Shaping a minibinder for a Brevundimonas HPt domain

A phenylalanine at the end of a helix, with a leucine and several arginines nearby, marks this site on an HPt domain-containing protein from an unclassified Brevundimonas. Facing it is a helical minibinder of 78 residues. All structures and binding effects here are computed, not measured.

Target: MTDPLEALRARFIERCRTDLAVLKAAPDEAELALTIHRLAGSAGSFGFPTISAIAADIDMSLRSGDARSREQLDNLIRVLEDAFTG

Starting binder: SSELWKELAEAVREALEAPEEEREAAFLTAVKSFLQKAEGSVSEEIRARLQQYVKHARDIEFFMELLLEILDEYLESQ

Here is the predicted structure of the unmutated complex.
């Protein structure tokens, strides 16, 4: 390993793939909220500001009980699939 | 060169153990110290990348935990 910061970015991407799998598996409310909060808080650092922004909107909607959070979640899943799966 | 990364890892670990209200300031101090000492020994590109990651971290504690995990693995492989 020649550059620990490259490994850091790779580890983040790996966790995003795990998060995507979690989101697609119909997680319970607590697991959903935790996963969304982590994506909102970290994706911008690694060059994924669109993912961070979508996740932040969902994070807010989940706290307010807004029904639109399901549509936002479907959008997040699509964006994650485009970015992190082949 | 690995001594600087080790110093950063130790400082980040210490910052995570600090009271919640002190954690971000302790972390930013550790990053600043690393960047100053790394001038000339760690490439400008790598130093700028660390600065950008830290600047854009909205969940600083999650970022610190991930960074520490990676640094520990890197140092183990040396």
């Amino acid at each position: 390993m020649t550059d620990p910061l490259e490994a850091l970015r790779a580890r983040f991407i790996e966790r995003c793939r795990t998060d995507l799998a979690v989101l697609k598996a119909a997680p319970d409310e607590a697991e959903l909220a935790l996963t969304i909060h982590r994506l909102a808080g970290s994706a911008g650092s690694f060059g994924f500001p669109t993912i961070s922004a979508i996740a932040a909107d969902i994070d807010m909607s989940l706290r307010s009980g807004d029904a639109r959070s399901r549509e936002q979640l479907d959008n997040l899943i699509r964006v994650l699939e485009d970015a992190f799966t082949g | 060169s690995s001594e600087l990364w080790k110093e950063l890892a130790e400082a980040v670990r210490e910052a995570l153990e600090a009271p919640e209200e002190e954690r971000e300031a302790a972390f930013l101090t550790a990053v600043k110290s690393f960047l100053q000492k790394a001038e000339g020994s760690v490439s400008e590109e790598i130093r700028a990348r660390l600065q950008q990651y830290v600047k854009h971290a909205r969940d600083i504690e999650f970022f610190m935990e991930l960074l520490l995990e990676i640094l520990d693995e890197y140092l183990e492989s040396q």

Mutations always belong to the binder, and each variant is built on and compared with the best design so far.

1. Should L50Q/H56L/F62Y be avoided? Result: Yes, predicted binding drops. The original L50 rests against target L5, H56 against target G44 and F62 against target R38. The variant cannot be placed reliably. Putting polar glutamine opposite a leucine may hurt, but the three mutations cannot be separated.

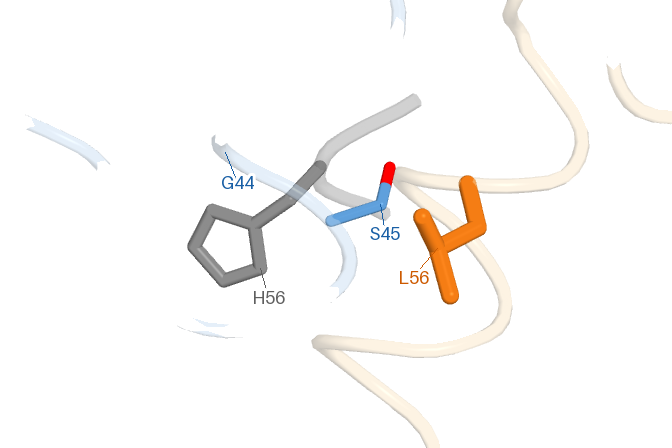
H56L near target G44 and S45, overlaid on the earlier pose, with the old side chain gray, the new one orange and target residues blue. Only one of the repeated predictions is pictured each time, with dashes for its possible hydrogen bonds; the description keeps to bonds found in a majority of the models.

2. True or false: R49S weakens predicted binding. Result: False, it barely shifts, and R49 stays. The arginine forms a salt bridge with target D3 and touches target L5. Serine cannot make that bridge, which suggests it is dispensable here, although the variant's pose is uncertain.

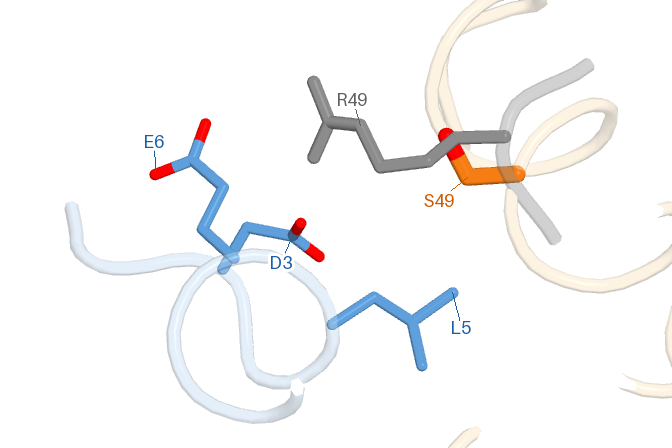
R49S near target D3, L5 and E6.

3. Is L50K/A57V/L66Y a downgrade? Result: Yes, a predicted downgrade, with no dependable pose. Before the change, L50 meets target L5, the A57 backbone hydrogen-bonds to target S45, and L66 nestles among target L8, F12, R15 and F46. A charge at 50 or a bulky ring at 66 may suit these greasy contacts poorly.

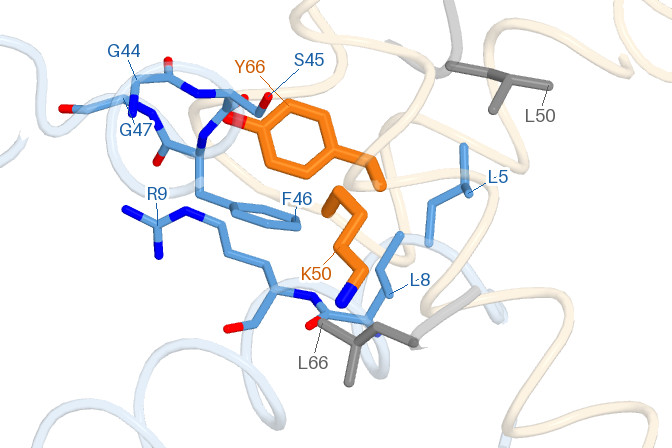
L66Y and L50K, overlaid on the earlier pose, near target L5, L8 and F46.

4. Should F63Y be avoided? Result: Not necessarily; it is predicted to be neutral, and F63 stays. The phenylalanine lies against target L8 and F46. Tyrosine keeps the ring and might pack similarly, but its placement is unresolved.

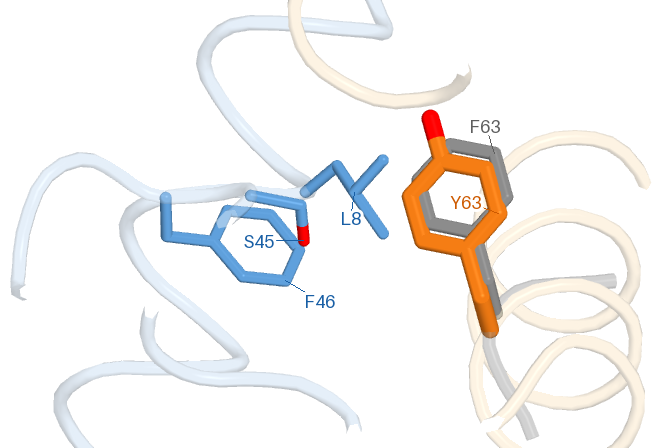
F63Y near target L8, S45 and F46.

5. True or false: I70V makes a weaker binder. Result: False, it is predicted to be stronger, and becomes the best design so far. Isoleucine in helix 4 touches target P4, A7, L8 and R11, and valine keeps all but P4. The contacts do not explain the gain, though a smaller hydrophobic side chain may fit more comfortably.

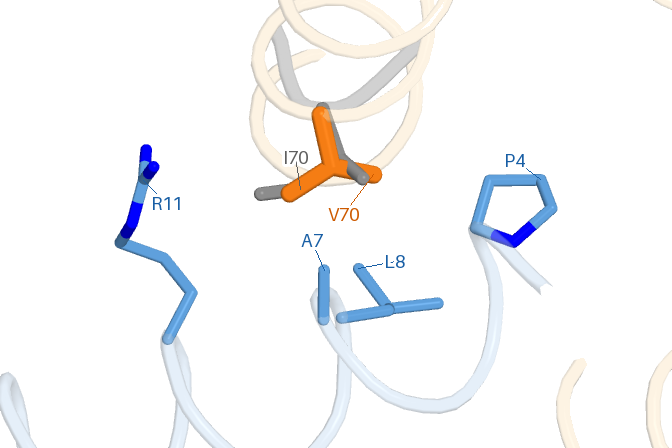
I70V near target P4, A7, L8 and R11.

6. Does R58Q/F63W/E69Y/V70T count as a step down? Result: Yes, predicted binding falls, and the new contacts are unknown. R58 hydrogen-bonds to target S52 and, backbone to backbone, to target G41, while E69 pairs with target R11 and R15. Tyrosine gives up those salt bridges. Tryptophan's bulk and threonine's hydroxyl could also disturb the packing around target L8.

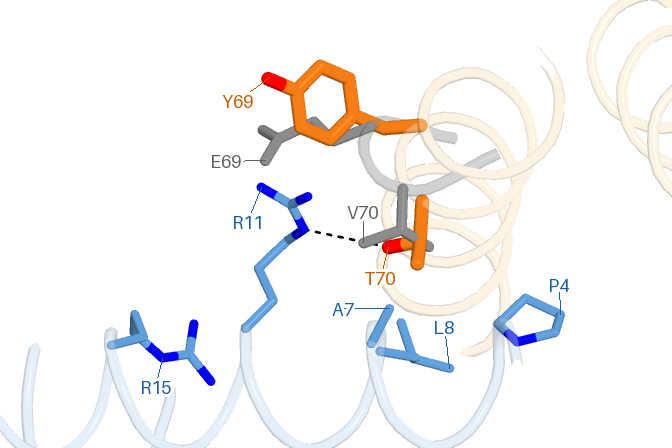
V70T and E69Y near target A7, L8, R11 and R15.

7. Should we steer clear of R49W/F62Q/L66F? Result: Yes, modelled binding drops, and no clear pose emerges. The mutations remove the salt bridge to target D3, take away the ring lying on target R38 and S42, and enlarge the leucine beside target F12. Both larger residues tried at 66 come in weaker variants, hinting at limited room, though neither comes alone.

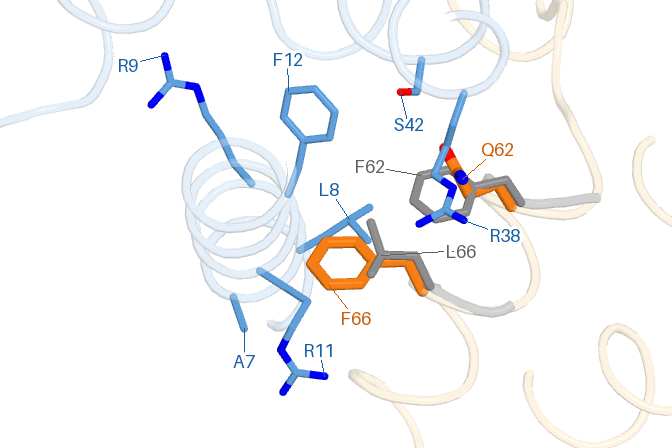
L66F and F62Q, overlaid on the earlier pose, near target L8, F12, R38 and S42.

8. True or false: F63Y/Y74R weakens the binder. Result: True, by prediction. F63 contacts target L8 and F46, and Y74 covers target M1, T2 and P4. Since F63Y was neutral on the starting design, suspicion falls on losing the ring at 74, though there is no trustworthy pose to check.

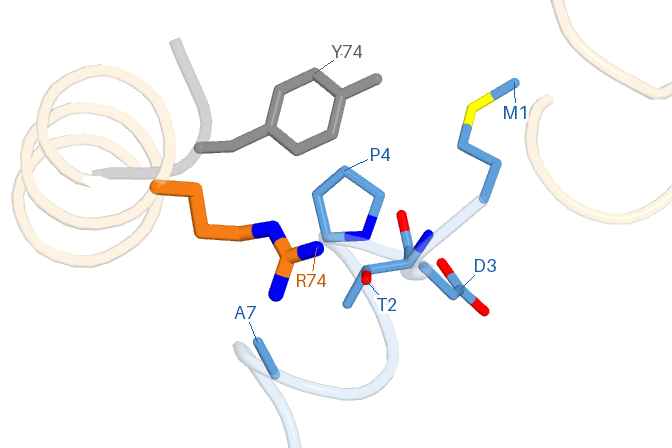
Y74R near target M1, T2 and P4.

9. Should Y53D/L71N be considered a downgrade? Result: Yes, a large predicted one. Y53 in helix 3 spans target L8, S45 and F46, and L71 touches target P4. The variant's position is uncertain, but short polar replacements probably leave those largely nonpolar surfaces poorly covered.

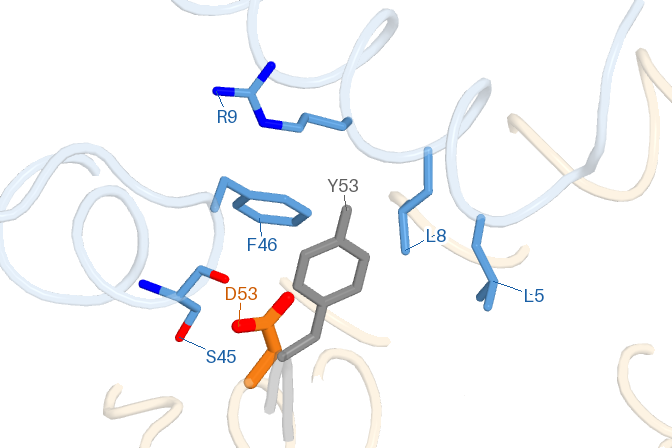
Y53D near target L5, L8, S45 and F46.

10. Is R49F/L50P/F62G one to avoid? Result: Yes, predicted binding declines, with no settled pose. R49 and L50 both lean on target L5, and F62 on target R38 and S42. Glycine leaves no side chain to pack, and both proline and glycine tend to destabilize helices, so the binder's shape may suffer too.

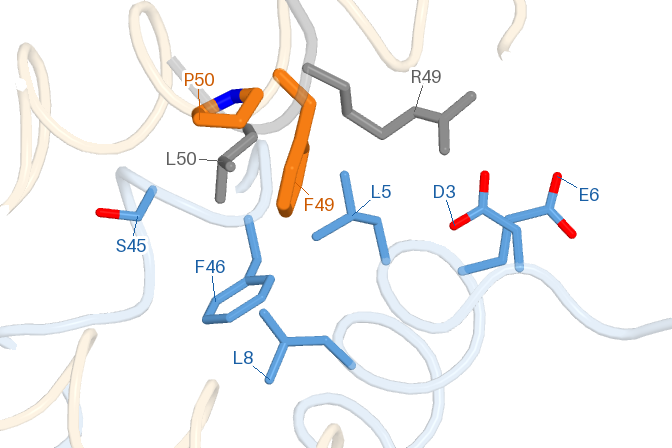
R49F and L50P near target D3, L5 and L8.

11. True or false: I46Q/L71F/Y74W loosens the interaction. Result: False, predicted binding strengthens, and all three carry forward. Binder I46 touches target D3 and L5; glutamine gives up L5 but hydrogen-bonds to D3, plausibly a better match for an acid. F71 adds target L5 to leucine's contact with target P4, while W74 keeps P4 but loses target M1 and T2. Binder Y53 also gains packing on target L5 and a hydrogen bond to its backbone. The credit belongs to the set.

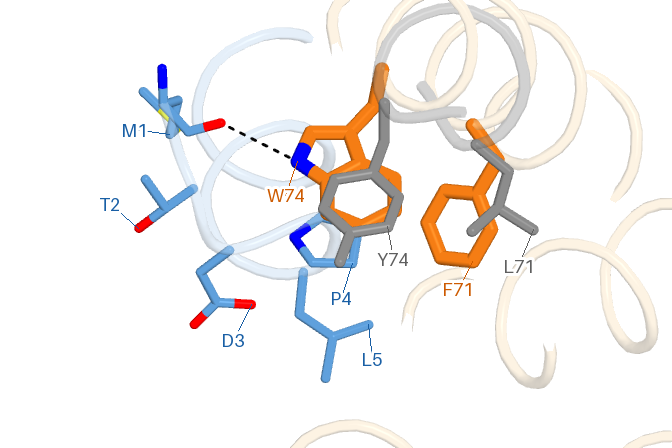
Y74W and L71F near target M1, T2, P4 and L5.

12. Would R49N/Y53H/V70Q/E73Q be a downgrade? Result: Yes, a steep one in the predictions. It removes the charges that pair R49 with target D3 and E6, and E73 with target R11. It also shortens residue 53 and makes residue 70 polar, both beside target L8. Any of these might contribute, and no reliable pose narrows it down.

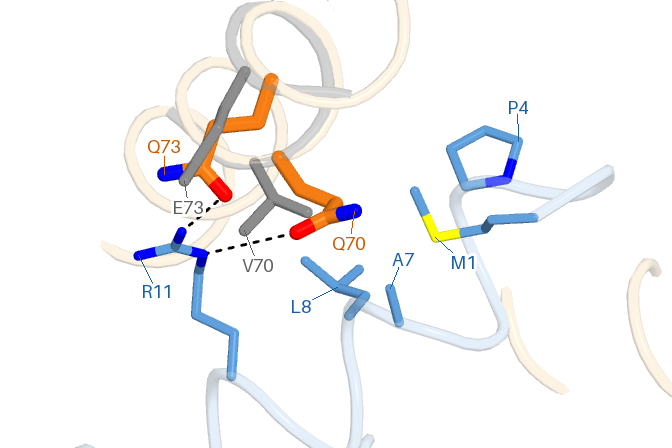
V70Q and E73Q near target A7, L8 and R11.

13. Should L4K/A57N/R58Q/F62Y be avoided? Result: No, it boosts predicted binding and becomes the best design so far. N57 keeps alanine's backbone bond to target S45 and adds another hydrogen bond to that serine. Y62 still lies on target R38 and S42, and now hydrogen-bonds to target R15. Q58 preserves the backbone link to target G41, binder residue 4 has no steady contact before or after, and F71 loses target L5. The added bonds may help, but F62Y and R58Q each appeared in weaker variants too, so context seems to matter.

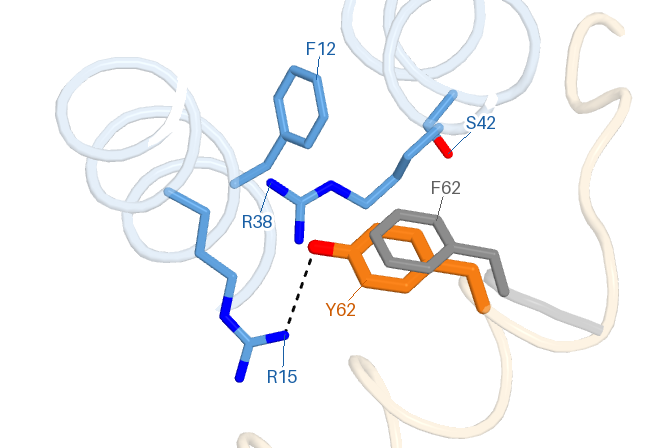
F62Y near target F12, R15, R38 and S42.

14. True or false: Y53R/Q58K weakens binding. Result: False, it is predicted to bind more strongly, and both mutations are kept. Like tyrosine, R53 hydrogen-bonds to the backbone of target L5 and packs against target L5 and F46. It loses target L8 and trades a backbone bond to target S45 for packing. K58 retains the link to target G41. Meanwhile, H56 settles against target S45, and N57 gains packing and a hydrogen bond at target S42. Arginine's length may provide a reach that aspartate and histidine lack.

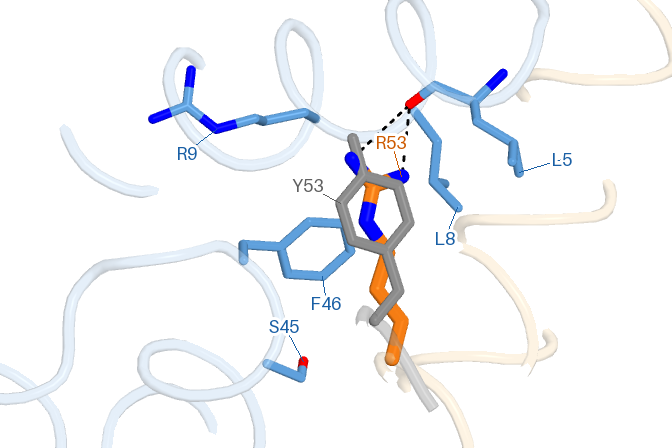
Y53R near target L5, L8, S45 and F46.

15. Is K58Y/D59Q/Y62E/W74F a step backward? Result: Yes, a large one by prediction, with no credible pose. K58 and D59 hold the loop against target G41, and Y62 now contacts only target R38. W74 now touches target T2 and P4 and hydrogen-bonds to the backbone of target M1. Phenylalanine's ring cannot donate that bond, and glutamate removes the ring at 62; either could matter.

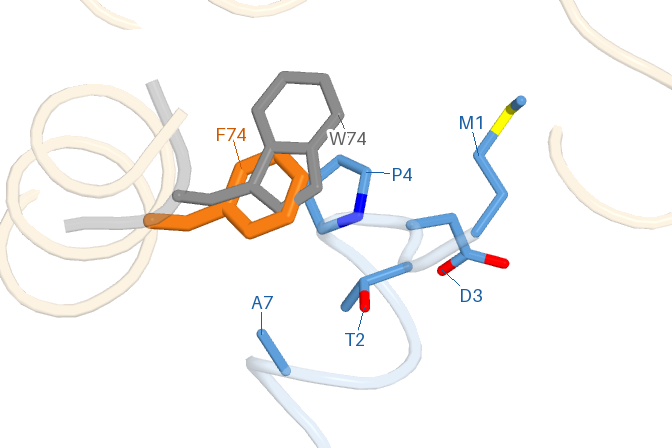
W74F near target M1, T2 and P4.

16. Should Y62E/W74Y be avoided? Result: Yes, predicted binding drops sharply. E62 keeps the contact with target R38 and gains a salt bridge to target R15. Y74 still packs on target T2 and P4, its hydrogen bond moving from the backbone of target M1 to that of T2. Elsewhere, N57 loses target S42 and L66 loses target R15. Those losses may outweigh the new bridge. Y62E features in both large drops, but never alone.

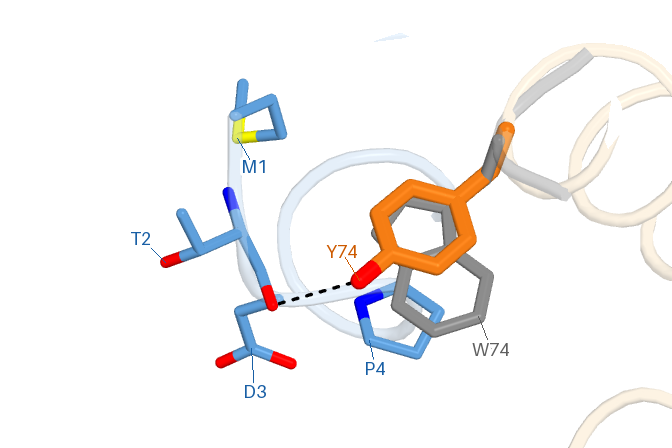
W74Y near target M1, T2, D3 and P4.

The best design overall is variant 14, which carries L4K/I46Q/Y53R/A57N/R58K/F62Y/I70V/L71F/Y74W. It is predicted to bind far better than the starting design, with a confidently modelled interface.

Final binder: SSEKWKELAEAVREALEAPEEEREAAFLTAVKSFLQKAEGSVSEEQRARLQQRVKHNKDIEYFMELLLEVFDEWLESQ

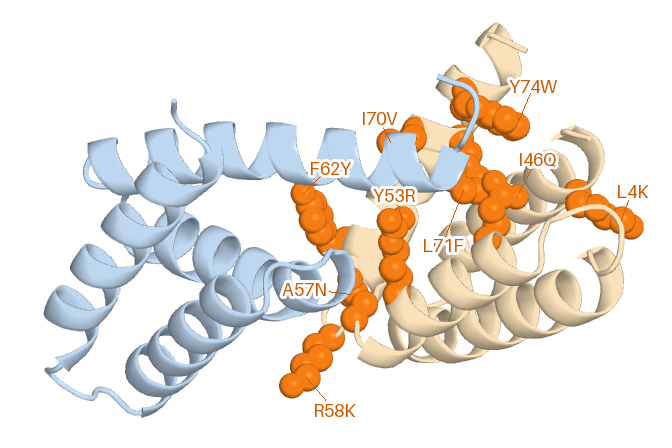
The final complex, with the target pale blue, the binder pale orange and side chains that differ from the start as orange spheres.

What does this target want? The predictions favor a hydrophobic center: binder F63, L66 and a compact V70 around target L8, with W5, L50, F71 and W74 covering the stretch around target P4 and L5. Position 53 suits a long side chain that can both pack and hydrogen-bond, and position 62 an aromatic ring against target R38.

Around that center, they favor polar partners: E69 and E73 for target R11 and R15, Q46 and the apparently replaceable R49 for target D3, and N57 for target S42 and S45. At 58, the backbone bond to target G41 survives with arginine, glutamine or lysine.

The predictions discourage short polar residues at 53 or 71, polar ones at 50 or 70, proline at 50, bulkier rings at 66, and removing the ring at 62 or 74. These warnings all rest on combined mutations, so each remains an inference.